User: What is the starting design, and how does it sit on its target?

Target, a helicase domain-containing protein (possibly one domain of it): MKNALVTVLSAMGERLVWLPEYDKVAAWLSDNNGKGLLLFGNCGRGKSLITRYAIPMLLRKFANRIVTVVDCGAQDVCIDEVLKRKFIALDDIGVEVDRVEFGTRRNVVVEIVNKVQDNPDRMVIASSNLSGEGIKERYGDRIYDRIKYLCYRVAFNGNSLRK

Starting design, a 73-residue minibinder: ETLAEQLDEFLAQHKGQSSPSLRREFLKFLFDLLQNGDKFSDRIIKYLKKIAEKHPELRKVVEFVLDIAKDPQ

Backbone model:
């Protein structure tokens, strides 16, 4: 999977600067043991490119898994449609706004984490610019503990990739 | 019709972009289209191959996305 990840990242048209964090992503792609993936930290665009494009492409090609990509900043996210999908990539968790539907307050990240917790054939991949402490503050201890249980975590704390 | 229109609009909007930037954005654009529709029709596949012939700088991107879009059998 490392060579496949190198191929996808190189196809993005930028000079590839390989980070140690990418080795952890490649290891996860090779053997995830049913766990999802959380890429977090204040480091630059590598997380979104991996979460939004590299992982969905590679799982489609090599594992026959169609990953549904959710832009957490989008205004038009339909939680009920996303919950129907087994493999979900959440780009930029922490920025989403709670939605009020039929008088009920709903958060797409919370609902997906809970759904994956209850359904072991499901998987969540997520990226965030928040620290681990920031994710804990955003979602609370209970949801953060579930994220830690469900996901292999990769910290992106190195220097930002400049464009 | 709508996918072909979106492809034409993308190419028009990105006219004059550097080749590395264009390839990156086109790859993202094509994959976003693939994800929305699950697969490309034969007509769209032909159209993408025509774009690759007209724009040699995009040929590898088109080939890569079409390889990803194949149903693994």
């Amino acid at each position: 999977m490392k060579n496949a990840l190198v191929t996808v990242l190189s196809a993005m048209g930028e000079r590839l600067v390989w980070l140690p964090e990418y080795d952890k992503v490649a290891a996860w792609l090779s053997d995830n043991n049913g766990k999802g993936l959380l890429l977090f930290g204040n480091c630059g665009r590598g997380k979104s490119l991996i979460t939004r494009y590299a992982i969905p492409m590679l799982l489609r090609k090599f594992a026959n898994r169609i990953v549904t990509v959710v832009d957490c900043g989008a205004q038009d996210v339909c939680i009920d449609e996303v919950l129907k999908r087994k493999f979900i990539a959440l780009d930029d968790i922490g920025v989403e706004v709670d939605r009020v539907e039929f008088g009920t307050r709903r958060n797409v990240v919370v609902e997906i984490v809970n759904k994956v917790q209850d359904n072991p054939d499901r998987m969540v991949i997520a990226s965030s610019n928040l620290s681990g402490e920031g994710i804990k503050e955003r979602y609370g201890d209970r949801i953060y503990d579930r994220i830690k249980y469900l996901c292999y975590r990769v910290a992106f704390n190195g220097n930002s990739l400049r464009k | 019709e709508t996918l072909a229109e979106q492809l034409d609009e993308f190419l028009a909007q990105h006219k004059g972009q550097s080749s590395p930037s264009l390839r990156r954005e086109f790859l993202k654009f094509l994959f976003d289209l693939l994800q929305n529709g699950d697969k490309f029709s034969d007509r769209i596949i032909k159209y993408l191959k025509k774009i690759a012939e007209k724009h040699p700088e995009l040929r590898k991107v088109v080939e890569f996305v079409l390889d990803i879009a194949k149903d693994p059998q």

Reply: All structures and binding effects here are computational predictions, not experimental measurements. The binder leans on the target with helices 2 and 4. Its Leu27, Phe31, Phe64 and Ile68 cover a largely nonpolar patch including the target's Val8, Ala11, Met12, Tyr53, Pro56 and Met57. Around that patch, the binder's Arg24 and Asp67 form salt bridges with the target's Glu14 and Lys61, respectively.

User: What happens with Leu34→Gln and Ile68→Gln together?

Reply: Predicted binding is much weaker, and the candidate has no reliable placement on the target. Leu34, in helix 2, originally rests against the target's Arg60, and Ile68, in helix 4, against Met57 and Arg60. Polar amides probably suit methionine and arginine's hydrocarbon stem poorly, though the two changes cannot be judged separately. The starting design remains the reference, the best design so far.

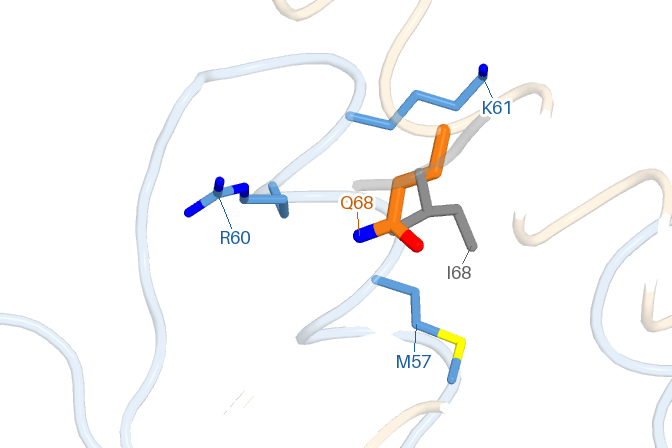
Ile68→Gln beside the target's Met57, Arg60 and Lys61, with the old side chain gray, the new one orange and target residues blue. Throughout, dashed lines are the polar contacts of just the one model drawn; a bond that most other predictions lack is treated as absent in the text.

User: How does Glu63→Ala, in helix 4, fare?

Reply: Predicted binding is essentially unchanged. Neither side chain keeps up a contact with the target, so the charge seems to matter little. The reference keeps Glu63.

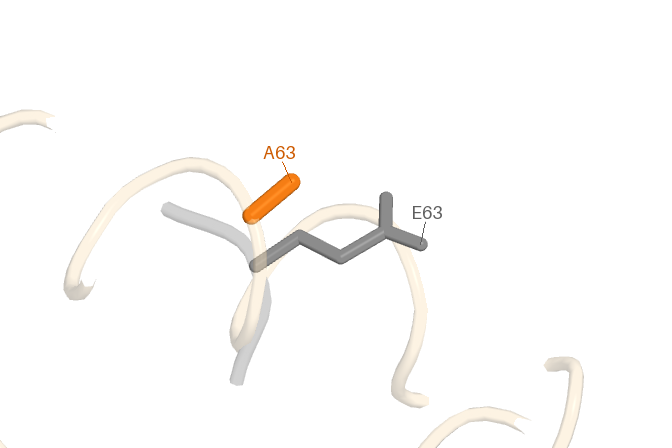
Glu63→Ala, with no target residue near enough to draw.

User: What about Lys28→Gly with Phe64→Gly?

Reply: The pair makes predicted binding far weaker, leaving the binder's position uncertain. Lys28 lies against the target's Met12 and Tyr53 in the reference, and Phe64 against Val8. Glycine removes both side chains and can also loosen helices. Either effect could contribute, and neither change is kept.

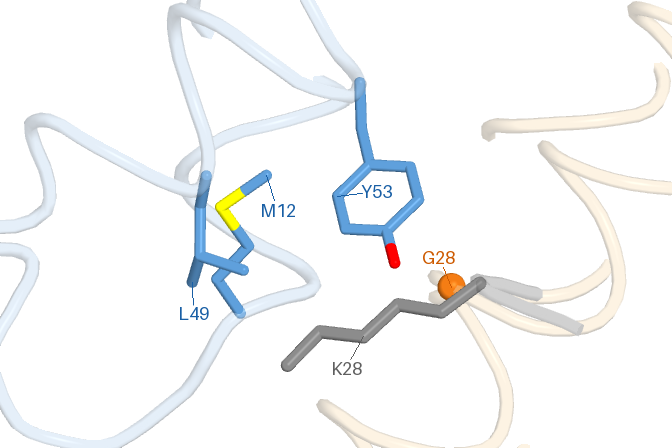
Lys28→Gly near the target's Met12, Leu49 and Tyr53.

User: And Lys28→Arg with Asp71→Gly?

Reply: Predicted binding is much stronger. Arg28 preserves lysine's contacts with the target's Met12 and Tyr53 and adds a hydrogen bond to the Met12 backbone, a natural role for its guanidinium group. In the binder's end loop, Asp71 has no lasting contact, whereas Gly71 grazes the target's Arg60 and Lys61.

Elsewhere, the binder's Gln35 gains a hydrogen bond to Arg60, Asp38 meets Ile66, and Pro72 reaches Lys61. Glycine may let the loop settle closer, but the credit cannot be divided between the changes. Both enter the reference.

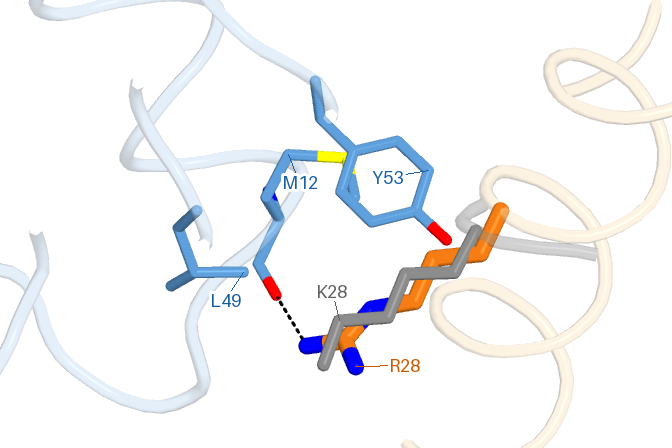
Lys28→Arg with the target's Met12, Leu49 and Tyr53.

User: What does Asp32→Glu do in helix 2?

Reply: It leaves predicted binding about the same. Both acids lie against the target's Tyr53 and hydrogen-bond to it, so the extra length appears tolerated without adding anything. Asp32 stays.

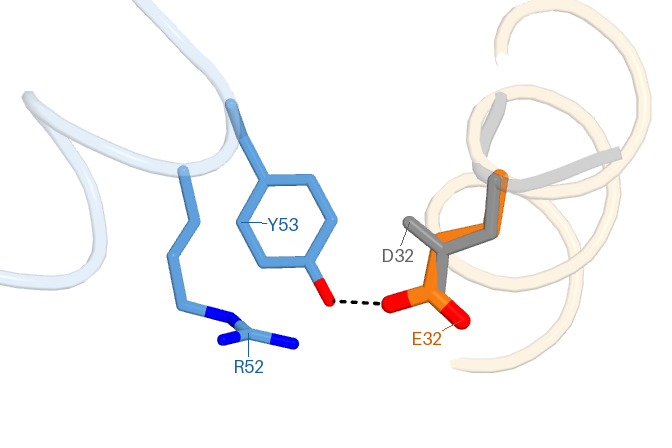
Asp32→Glu beside the target's Arg52 and Tyr53.

User: How about Ile68→Glu together with Gly71→Glu?

Reply: This candidate is far weaker in predicted binding, and no trustworthy arrangement emerges. In the reference, Ile68 touches the target's Met57 and Arg60, while Gly71 skims Arg60 and Lys61. Acids might seem suited to those basic neighbors, but Glu68 would put a charge against methionine and Glu71 could crowd the loop. Their separate effects are unknown, and both are dropped.

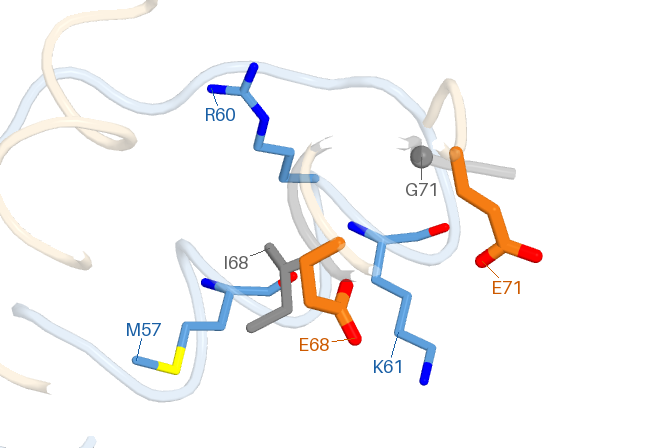
Ile68→Glu and Gly71→Glu laid onto the earlier design's pose, with the target's Met57, Arg60 and Lys61.

User: What comes of Gln35→Asn, in helix 2?

Reply: Predicted binding becomes stronger, and Asn35 joins the reference. Both amides hydrogen-bond to the target's Arg60 and to the backbone of Val67, in a strand, so the contacts alone do not explain the gain. Perhaps the shorter side chain gives up less freedom in making the same bonds.

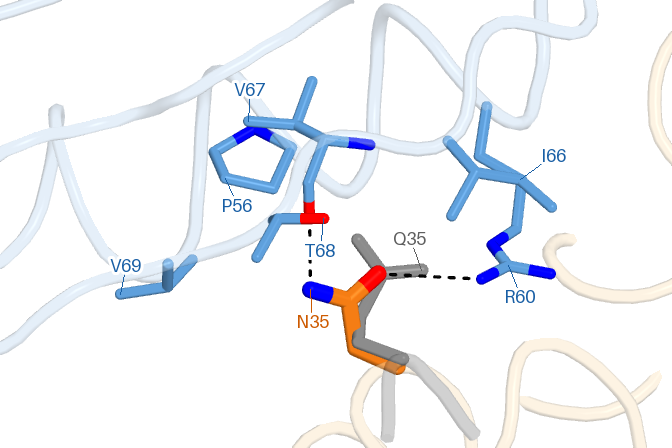
Gln35→Asn among the target's Pro56, Arg60, Ile66, Val67, Thr68 and Val69.

User: What about Ala69→Met, in helix 4?

Reply: Here predicted binding is weaker. Methionine, like alanine, only brushes the target's Arg60. Elsewhere, the binder's Phe64 loses contact with Val8, although Arg24 picks up its salt bridge to Glu14, which comes and goes between models. The added bulk may nudge helix 4 out of place. Ala69 is retained.

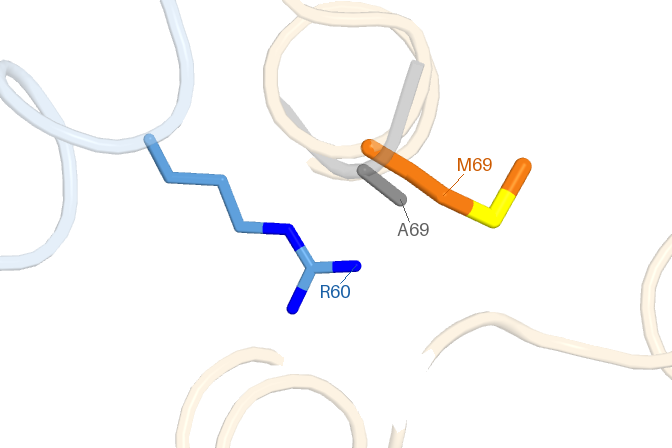
Ala69→Met next to the target's Arg60.

User: How does Leu34→Asp turn out?

Reply: Much weaker binding is predicted, with no dependable placement of the binder. Leu34 normally lies along the target's Arg60, and a short acid cannot replace that nonpolar surface. This single change suggests that the position needs hydrophobic contact more than an opposite charge. The reference keeps leucine.

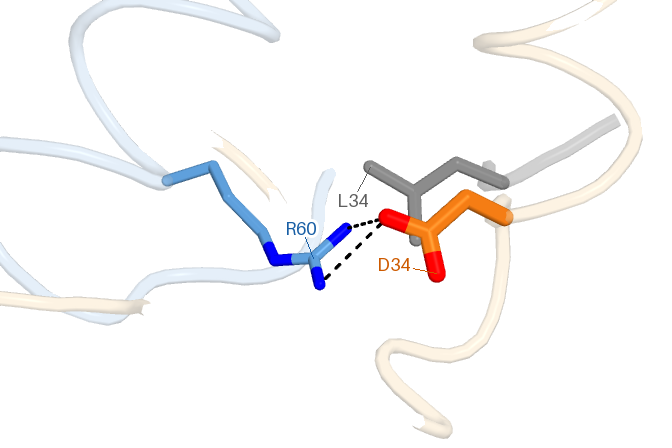
Leu34→Asp beside the target's Arg60.

User: And Pro72→Thr, in the end loop?

Reply: Predicted binding is far weaker. Pro72 nestles against the target's Lys61, Phe62, Ala63 and Asn64, at a helix end and the following loop. Thr72 instead touches Arg60 and hydrogen-bonds to it. That bond apparently cannot make up for the broad fit of proline's rigid ring, so Pro72 stays.

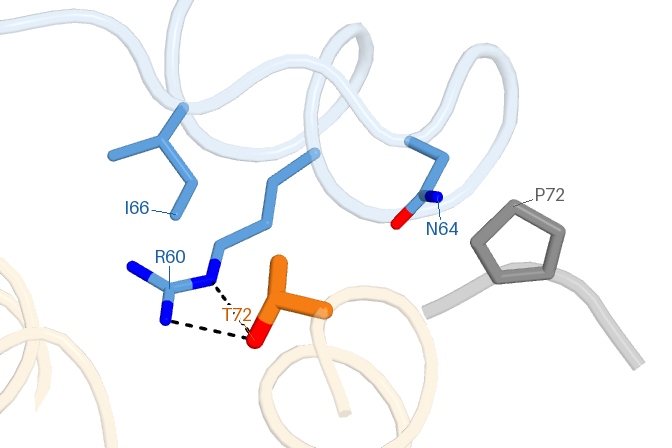
Pro72→Thr, with the old binder laid onto the new pose, near the target's Arg60, Asn64 and Ile66.

User: What does Ala4→Pro do in helix 1?

Reply: It gives stronger predicted binding and is carried into the reference. Neither residue has a persistent target contact, so the interface offers no explanation. Proline can be tolerated in a helix's first turn, and an indirect effect on the binder's shape is possible.

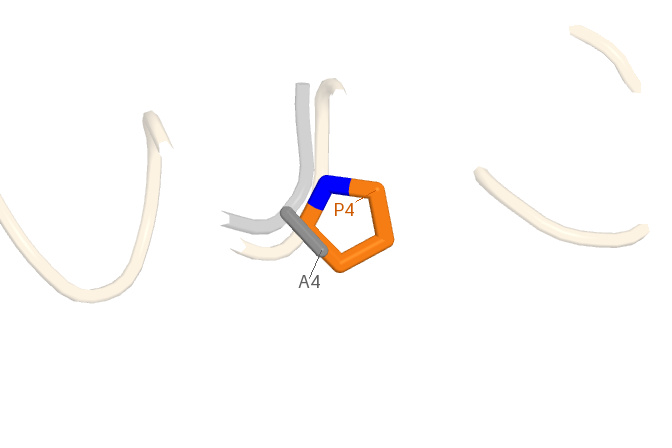
Ala4→Pro, with no target residue within drawing range.

User: What about Arg24→His, in helix 2?

Reply: There is little difference in predicted binding. Histidine still touches the target's Met12 and Gly13 but loses arginine's contact and salt bridge with Glu14. That charge pair therefore seems dispensable, although the reference keeps Arg24.

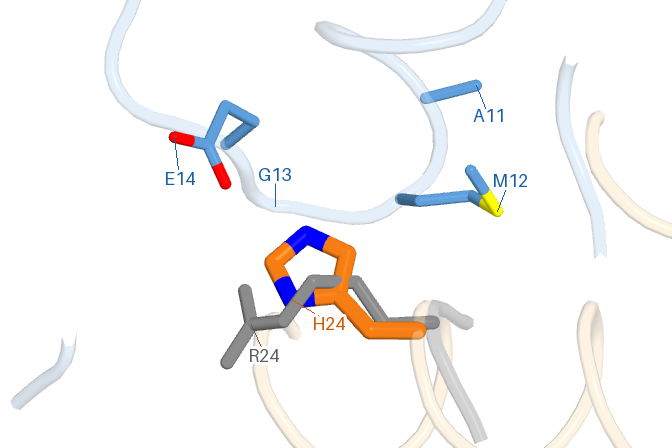
Arg24→His with the target's Ala11, Met12, Gly13 and Glu14.

User: How does Asp32→Glu fare now that the reference has Asn35 and Pro4?

Reply: Predicted binding again holds roughly level. Glutamate maintains aspartate's contact and hydrogen bond with the target's Tyr53, while the binder's Phe31 slips off that ring without an evident cost. Asp32 remains.

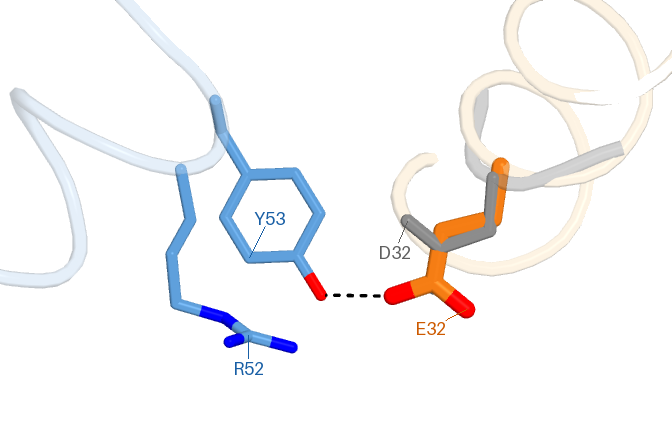
Asp32→Glu near the target's Arg52 and Tyr53.

User: What happens with Pro20→Glu and Phe64→Leu?

Reply: Together they make predicted binding weaker. Pro20, in helix 2, has no regular target contact, and Glu20 just reaches the like-charged Glu14. Leu64 gives up phenylalanine's contact with the target's Val8 and only grazes Ala11. The binder's Arg28 also stops resting against Met12, and Asp38 loses a salt bridge that the reference makes with Arg85. Charge repulsion or leucine's shorter reach could be responsible. Neither change is adopted.

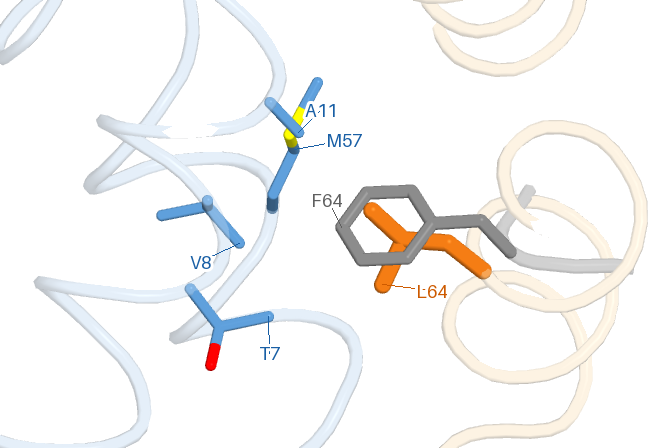
Phe64→Leu among the target's Thr7, Val8, Ala11 and Met57.

User: And Asp32→Ala?

Reply: Predicted binding is weaker. Alanine loses both the contact and the hydrogen bond with the target's Tyr53. The binder's Phe31 also leaves Tyr53, and Asn35 loses its bond to Arg60. Since glutamate is tolerated, position 32 seems to need a side chain that can reach and bond to the tyrosine. Asp32 is kept.

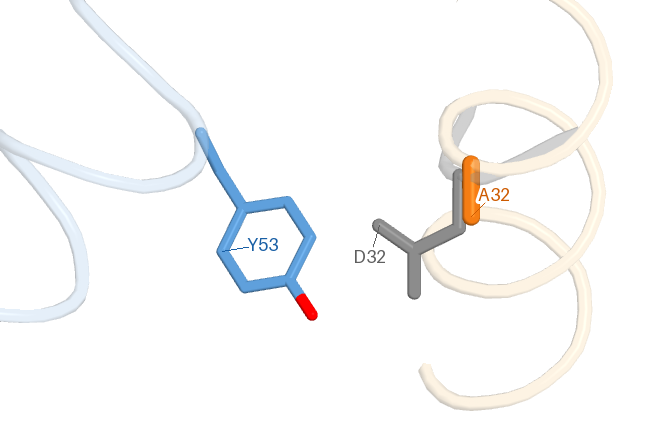
Asp32→Ala beside the target's Tyr53.

User: What does Asn35→Gln do?

Reply: Returning to glutamine makes predicted binding weaker, so Asn35 stays. The hydrogen bonds to the target's Arg60 and Val67 backbone persist and again do not explain the difference. Still, comparisons in both directions favor the shorter amide.

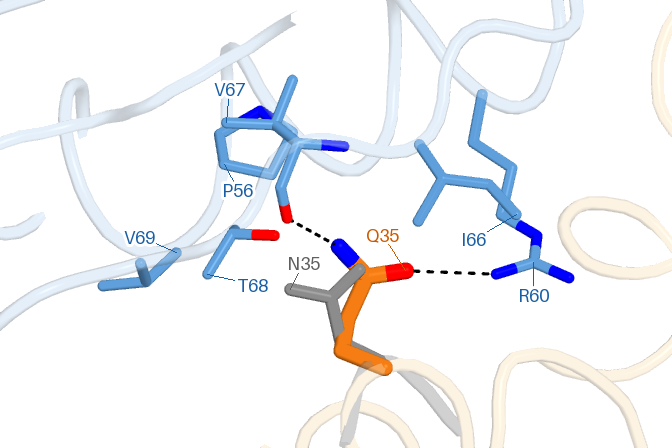
Asn35→Gln with the target's Pro56, Arg60, Ile66, Val67, Thr68 and Val69.

User: Which design is best overall?

Reply: It is the one carrying Ala4→Pro, Lys28→Arg, Gln35→Asn and Asp71→Gly. Its predicted binding is much stronger than the starting design's, and its interface is modelled with confidence.

Final design: ETLPEQLDEFLAQHKGQSSPSLRREFLRFLFDLLNNGDKFSDRIIKYLKKIAEKHPELRKVVEFVLDIAKGPQ

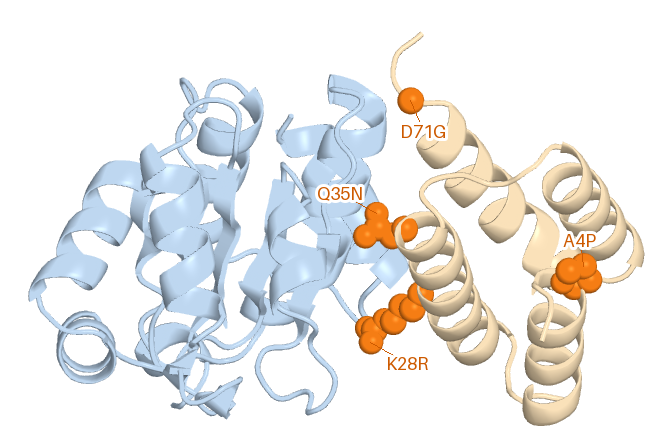
The whole final complex, with the target pale blue, the binder pale orange and side chains that differ from the start as orange spheres.

User: So what does this target want from a binder?

Reply: The predictions favor a hydrophobic center. The binder's Leu27 and Phe31 cover the target's Met57 and its surroundings, though neither is varied here. Leu34 lies along Arg60, Ile68 meets Met57 and Arg60, and Phe64 reaches Val8. The case for Leu34 is the most direct, since Ile68 and Phe64 change only alongside other residues.

Around that center, they favor an acid at binder position 32 for the target's Tyr53, asparagine at 35 for Arg60 and the Val67 backbone, and proline at 72 against Lys61 through Asn64. Arg28, bonding to the Met12 backbone, and Gly71 are favored as a pair. Ala69 is preferred over methionine, and Pro4 helps for unclear reasons. Positions 24 and 63 look more forgiving.

They argue against putting polar or charged groups at the hydrophobic positions, even acids beside Arg60, against stripping interface side chains down to glycine or alanine, and against trading Pro72's broad fit for a hydrogen bond.